# Designing a minibinder for an EXPERA domain-containing protein

The target is an EXPERA domain-containing protein from Chaetothyriales.

Target sequence: MTTTSTTKTAMSGASTTPPPQSSWPYFSSRSFALHAIPVSYALAYPPHIYVLGKLMSTSTSSTAHAFTNMVPRVNLERLGPSLPKATTDMLWRARGCHLNALEGFPLFAAAMIAGTCTSLPTRDLNICAAEYLTARVVYSVLYMTVRSEAASYLRSAVYFYSVGIPFYVLWKAGWKVAAGATQDTNNSQDGIKGETKKF

Starting binder sequence: SLAYEMASFLIQMIPGLVAEKYPSNEPVLKIAVAAFKAARDVFRKAADETGSEELKALGDLDQSNVDELEKRIDELRQ

Predicted structure:
Amino acid sequence: MTTTSTTKTAMSGASTTPPPQSSWPYFSSRSFALHAIPVSYALAYPPHIYVLGKLMSTSTSSTAHAFTNMVPRVNLERLGPSLPKATTDMLWRARGCHLNALEGFPLFAAAMIAGTCTSLPTRDLNICAAEYLTARVVYSVLYMTVRSEAASYLRSAVYFYSVGIPFYVLWKAGWKVAAGATQDTNNSQDGIKGETKKF
Amino acid sequence: SLAYEMASFLIQMIPGLVAEKYPSNEPVLKIAVAAFKAARDVFRKAADETGSEELKALGDLDQSNVDELEKRIDELRQ
Repeated sequence: MTTTSTTKTAMSGASTTPPPQSSWPYFSSRSFALHAIPVSYALAYPPHIYVLGKLMSTSTSSTAHAFTNMVPRVNLERLGPSLPKATTDMLWRARGCHLNALEGFPLFAAAMIAGTCTSLPTRDLNICAAEYLTARVVYSVLYMTVRSEAASYLRSAVYFYSVGIPFYVLWKAGWKVAAGATQDTNNSQDGIKGETKKF
Repeated sequence: SLAYEMASFLIQMIPGLVAEKYPSNEPVLKIAVAAFKAARDVFRKAADETGSEELKALGDLDQSNVDELEKRIDELRQ
């Protein structure tokens, strides 16, 4: 959509901000990259909450050991052998999903912070954030439901796609910092007339 | 209220991304319209309860996206 020729008339009483290249404003008008950080962290927890709730609800009637909150992470190891195999397998997948999301979180958080701090284009950051959050939701669903080897390859593809997003953002932010650092070094060489000419 | 804000953020962002990638698919656009309307209502209610101008602005942004998507749907009916 070419808005330059169309917007000259429409801009007479409105914002002077250039319209985005996309046809609608959601991803271009405001940055949501930093908001995506706590959302991505929160997305790690539904599988964990499911594991805790399931273990608590079954700990008094079908297990050799009671649920305890003293060392919560060992409850699955303690109570799992007393549960049906299908239930235990699902709880281990949910824990794996939870841990996988937490393992990916620092890289995503770093990417969103770095992209924002280096002023990467707002649309690019918002799209990257949306793609990552979407990939995490898809990955979590696949992680919880995959039972075939063929579908496990789809899950892996979604995972690698999701890792690529923060790599892309950090790589671009890194180049922007490097270009600025190179420029700063050249400019900060003391005005450069005296020192470089003598040494 | 924070949980509602985060859920609304997620609910609108995913259908919004799909609509961005498939802009000529009318069912996808309709789902995105519904998602933005739902998020708009949550942000506007939260803004009314807290007096937050930022939440009000988020609700207004969602409304502008609804308007643009409905325009796009009308264009597809040709």

All structures and binding effects described here are computed predictions, not measurements.

## Helix 1 and the supporting contacts of helix 3

Q: What does M6L, in binder helix 1, do to the starting design?

A: It gives a much poorer predicted binder. M6 lies against target P38 and V39, whereas the mutant cannot be placed reliably on the target. Leucine is also hydrophobic, but its shorter, branched shape may fit less well than flexible methionine.

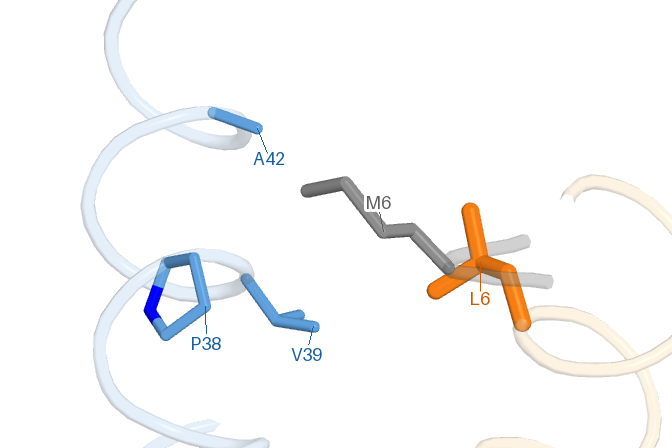
M6L beside target P38, V39 and A42, with the old side chain gray, the new one orange and target residues blue. Each close-up shows one of several predicted models, with close polar atoms joined by dashes; the description keeps to bonds found in a majority of the models.

Q: How does E54F/L61R, in helix 3, fare?

A: The calculation strongly disfavors it. Binder E54 grazes target R30, and L61 rests on R30 and F32; the mutant has no dependable pose. Removing an acid and adding a base near R30 could cause repulsion, though neither substitution is tested alone.

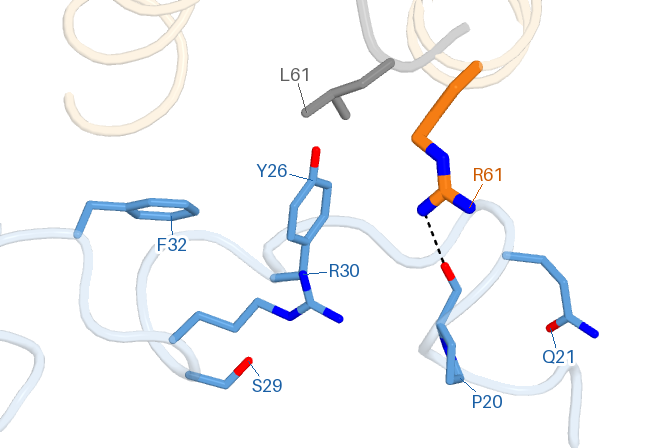
L61R near target Y26, R30 and F32.

Q: What about F9Q/R72L, in helices 1 and 3?

A: This is a far poorer predicted binder, with no well-defined pose. Binder F9 covers target F32, H35, A36 and V39, while R72 only brushes S23. Polar glutamine on that largely nonpolar patch is a plausible cause, but R72L may contribute.

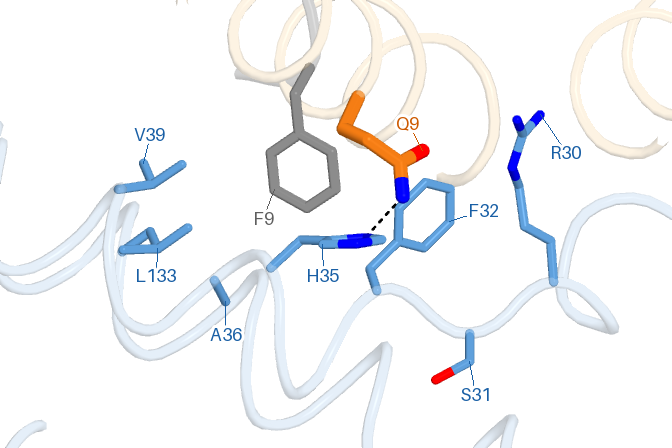
F9Q among target F32, H35, A36 and V39.

Q: How does I14Y/G16I, in helix 1, compare?

A: It is heavily disfavored by the calculation. Binder I14 meets target T134 and V137, and G16 lies just within reach of W24 and F27. The mutant's placement is uncertain, and either larger side chain could crowd the interface.

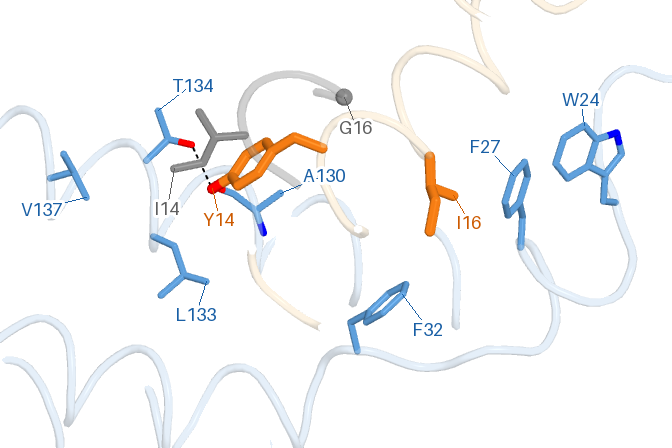
I14Y/G16I with target W24, F27, T134 and V137.

Q: What happens with F9I?

A: The mutant is a better predicted binder and becomes the incumbent, the best design so far, on which further substitutions are made. Binder I9 keeps target H35 and V39 but gives up F32 and A36, while binder M13 gains F32, N126 and A129. A smaller hydrophobic side chain may let this helix settle more closely.

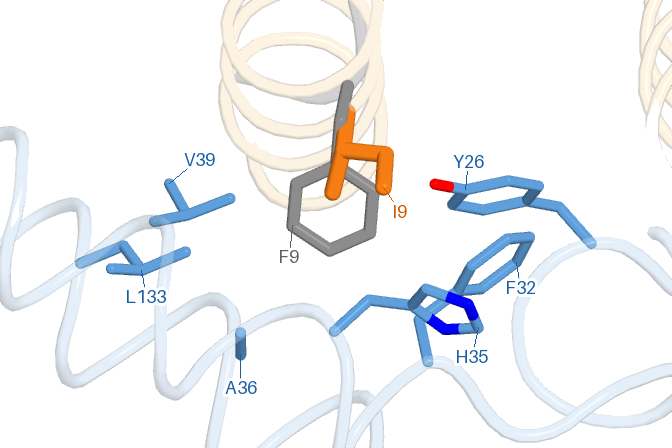
F9I beside target F32, H35, A36 and V39.

## Helix 1 and its charged edge

Q: How does E20Q/R72H, in helices 1 and 3, compare with the incumbent?

A: The calculation disfavors it by a wide margin and finds no reliable pose. Binder E20 touches target F27 and forms a salt bridge with R123, which neutral glutamine cannot do. R72 only skims target S22, S23 and W24, but its replacement could also matter.

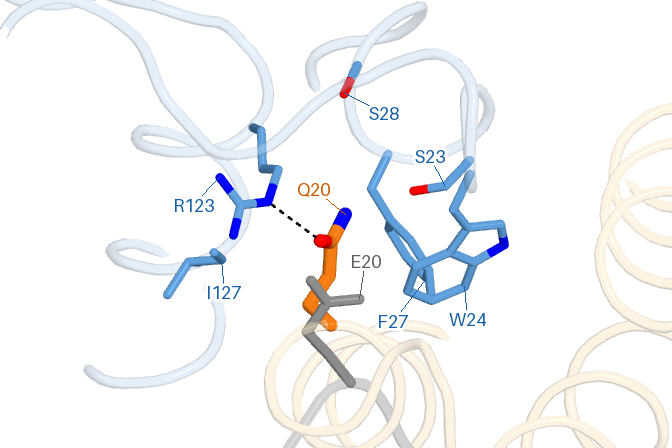
E20Q near target F27 and R123.

Q: What does I14D do?

A: A much poorer predicted binder results. Binder I14 sits against target T134, and the mutant has no trustworthy pose. Aspartate probably costs nonpolar packing while putting a negative charge near target E131.

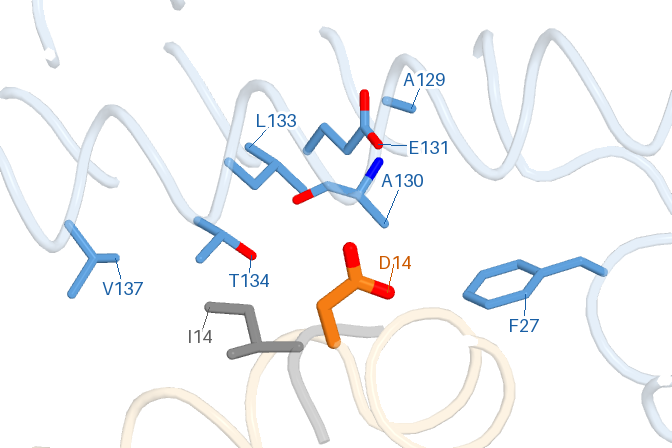
I14D, laid onto the earlier design's pose, near target E131, T134 and V137.

Q: What is the effect of K21R, in helix 1?

A: Predicted binding is about the same, so the incumbent stays. Both lysine and arginine form a salt bridge with target E131, suggesting that either positive side chain serves. Binder E20 loses its contact with target F27 at no evident cost.

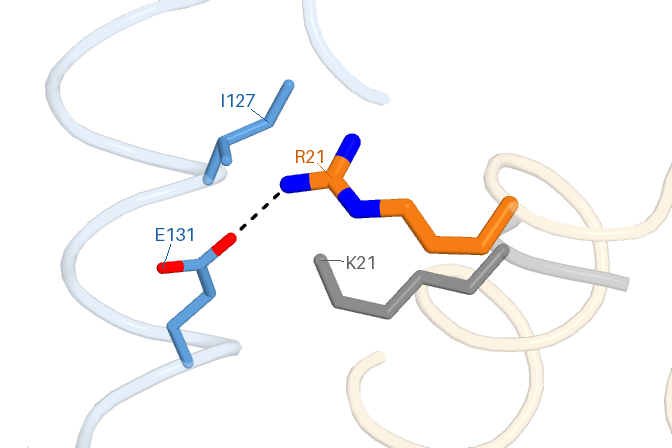
K21R beside target I127 and E131.

## The target's W24 loop and the neighboring helices

Q: How does N65Y, in helix 3, fare?

A: It is strongly disfavored by the calculation. Binder N65 hydrogen-bonds to target W24 and contacts W24 and Y26. Tyrosine keeps Y26 and hydrogen-bonds to its backbone and to S29, but loses W24. Binder F36 also loses W24, while L17 gains target F27. The larger ring may disrupt the fit around W24 more than the new contacts repay.

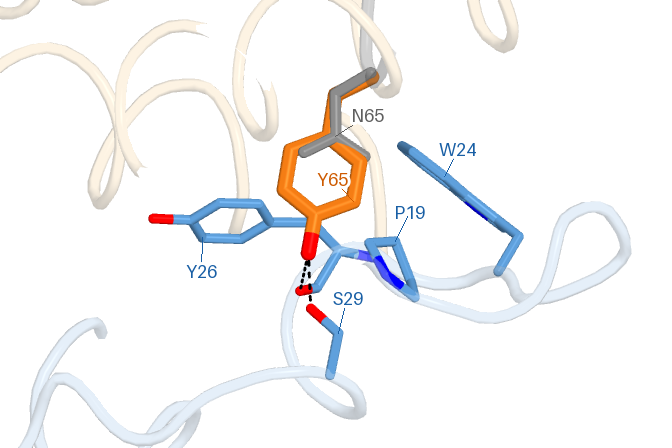
N65Y near target W24, Y26 and S29, with the old binder laid onto the new pose.

Q: What follows from F36Y, in helix 2?

A: The mutant is a poorer predicted binder. Binder F36 touches target W24 and Y26, whereas tyrosine retains only Y26. The added hydroxyl may shift the ring out of a snug aromatic fit.

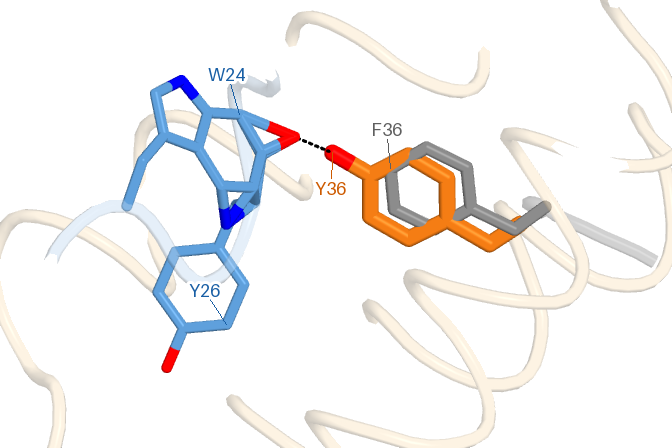
F36Y beside target W24 and Y26.

Q: What does M13P do in helix 1?

A: Predicted binding is far poorer, with no settled pose. Binder M13 reaches target F32, N126, A129 and A130. Proline lacks both that reach and the backbone NH needed for helical hydrogen bonding, so packing and helix shape may both suffer.

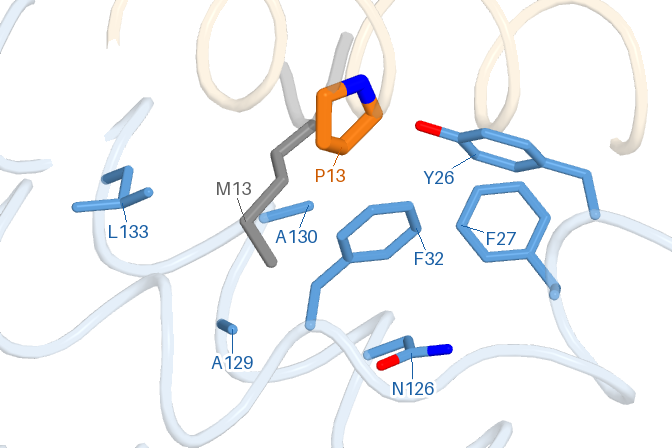
M13P among target F32, N126, A129 and A130.

Q: How does E68W, in helix 3, compare?

A: The calculation favors it, making it the new incumbent. Binder E68 already touches target W24; tryptophan keeps that contact and adds P25. A broad aromatic surface plausibly suits these rings better than a carboxylate does.

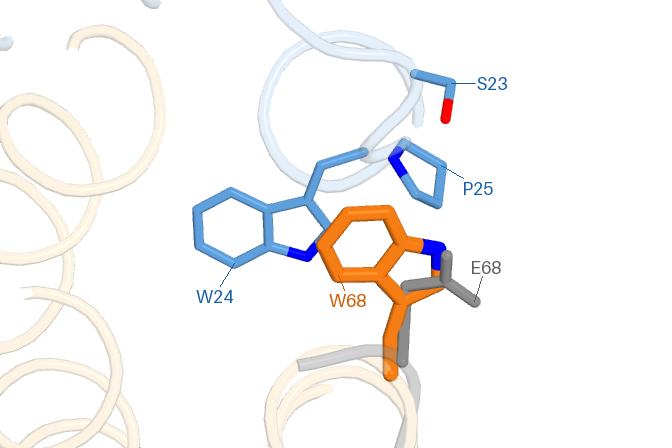
E68W beside target S23, W24 and P25.

Q: What comes of P15A/L61A, in helices 1 and 3?

A: This is a better predicted binder and replaces the incumbent. Binder position 15 has no lasting target contact before or after, and position 61 goes from resting on target R30 to grazing it. Binder L58 loses R30, and W68 loses target P25, so contacts do not explain the gain. Replacing proline may steady helix 1, but neither substitution can be credited alone.

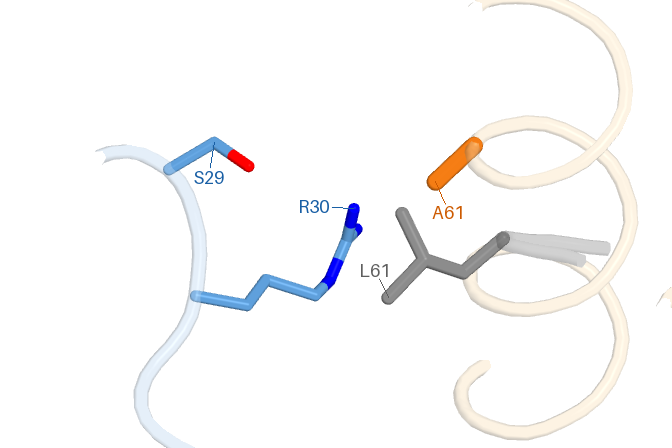
L61A near target S29 and R30.

## The charged edge and the W24–Y26 patch

Q: What does K21R do in this incumbent?

A: The calculation again finds little difference, and K21 stays. Here the binder's lysine only brushes target Q21, while arginine makes a backbone hydrogen bond with Q21 and a salt bridge with E131. These exposed interactions may offer little over contact with water.

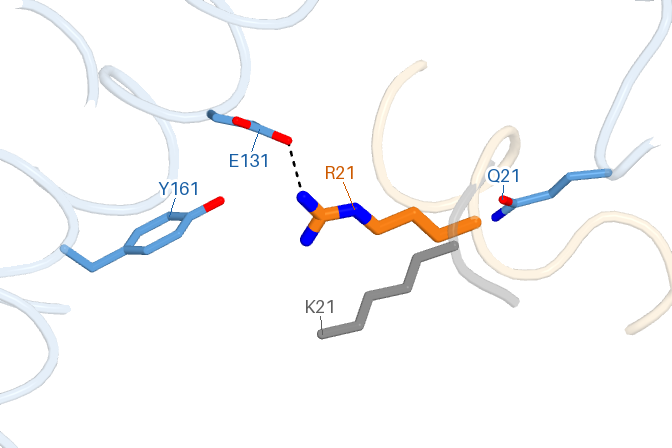
K21R with target Q21, E131 and Y161.

Q: How does G16N, in helix 1, fare?

A: It makes a much poorer predicted binder. Binder G16 lightly touches target W24, Y26 and F27; asparagine presses against W24 and F27 and hydrogen-bonds to W24. Contacts alone do not explain the drop, though there may be too little room for a side chain, which would also fit I14Y/G16I.

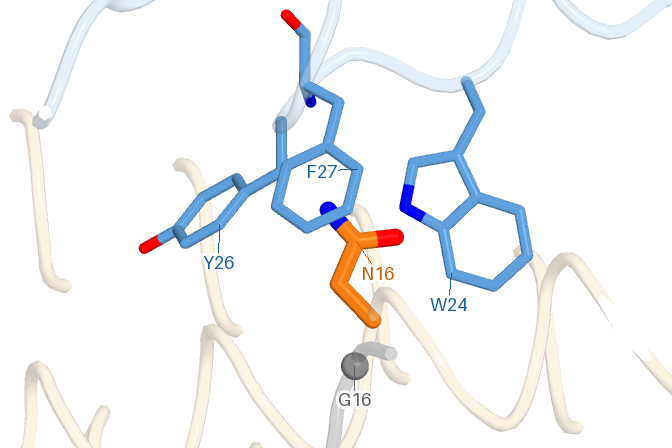
G16N among target W24, Y26 and F27.

Q: What is the effect of F36M?

A: The calculation disfavors it, and the incumbent stands. Methionine keeps target W24 and Y26, and binder W68 regains target P25, so no lost contact accounts for the result. Taken with F36Y, it suggests that the site prefers a flat, wholly nonpolar ring.

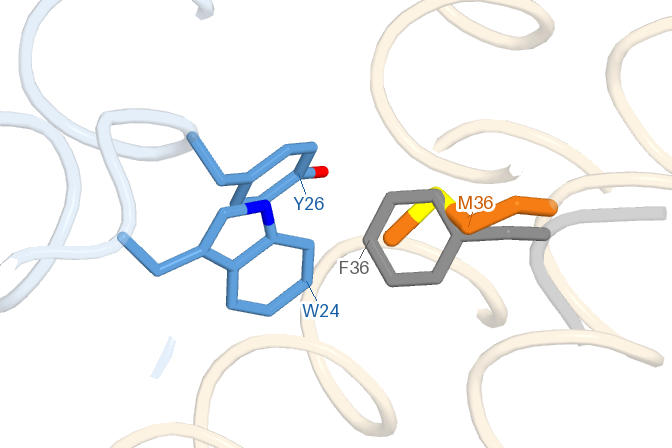
F36M beside target W24 and Y26.

## What this target wants

The best design carries F9I, P15A, L61A and E68W, and is a far better predicted binder than the start, with a confidently modelled interface.

Final binder sequence: SLAYEMASILIQMIAGLVAEKYPSNEPVLKIAVAAFKAARDVFRKAADETGSEELKALGDADQSNVDWLEKRIDELRQ

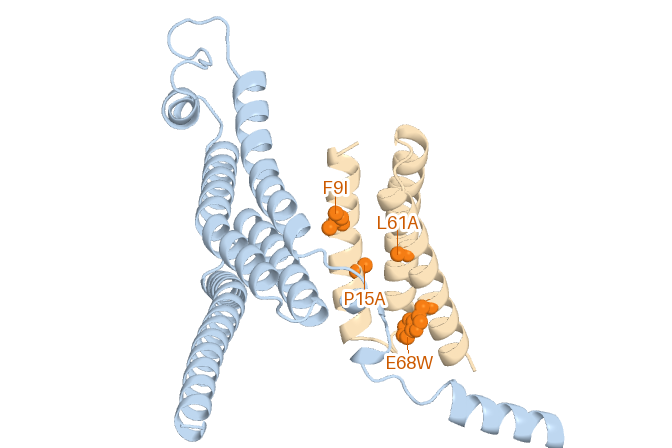
The whole final complex, with the target pale blue, the binder pale orange and side chains that differ from the start as orange spheres.

Along binder helix 1, the predictions favor hydrophobic side chains of the right shape. M6, I9 and L10 gather around target V39, M13 reaches F32 and A130, I14 meets T134, and L17 lies on A130 and E131. Isoleucine is preferred to phenylalanine at binder position 9.

Around target W24 and Y26, they favor binder F36, the compact hydrogen-bonding N65, aromatic W68 and glycine at position 16. At the edge, binder E20 pairs with target R123, although its importance is not isolated, and position 21 accepts lysine or arginine. Alanines at binder positions 15 and 61 are favored together.

The calculations advise against leucine at binder position 6, proline at 13, aspartate at 14, asparagine at 16, tyrosine or methionine at 36, and tyrosine at 65. Added hydrogen bonds do not by themselves improve predicted binding; a close fit appears to matter more.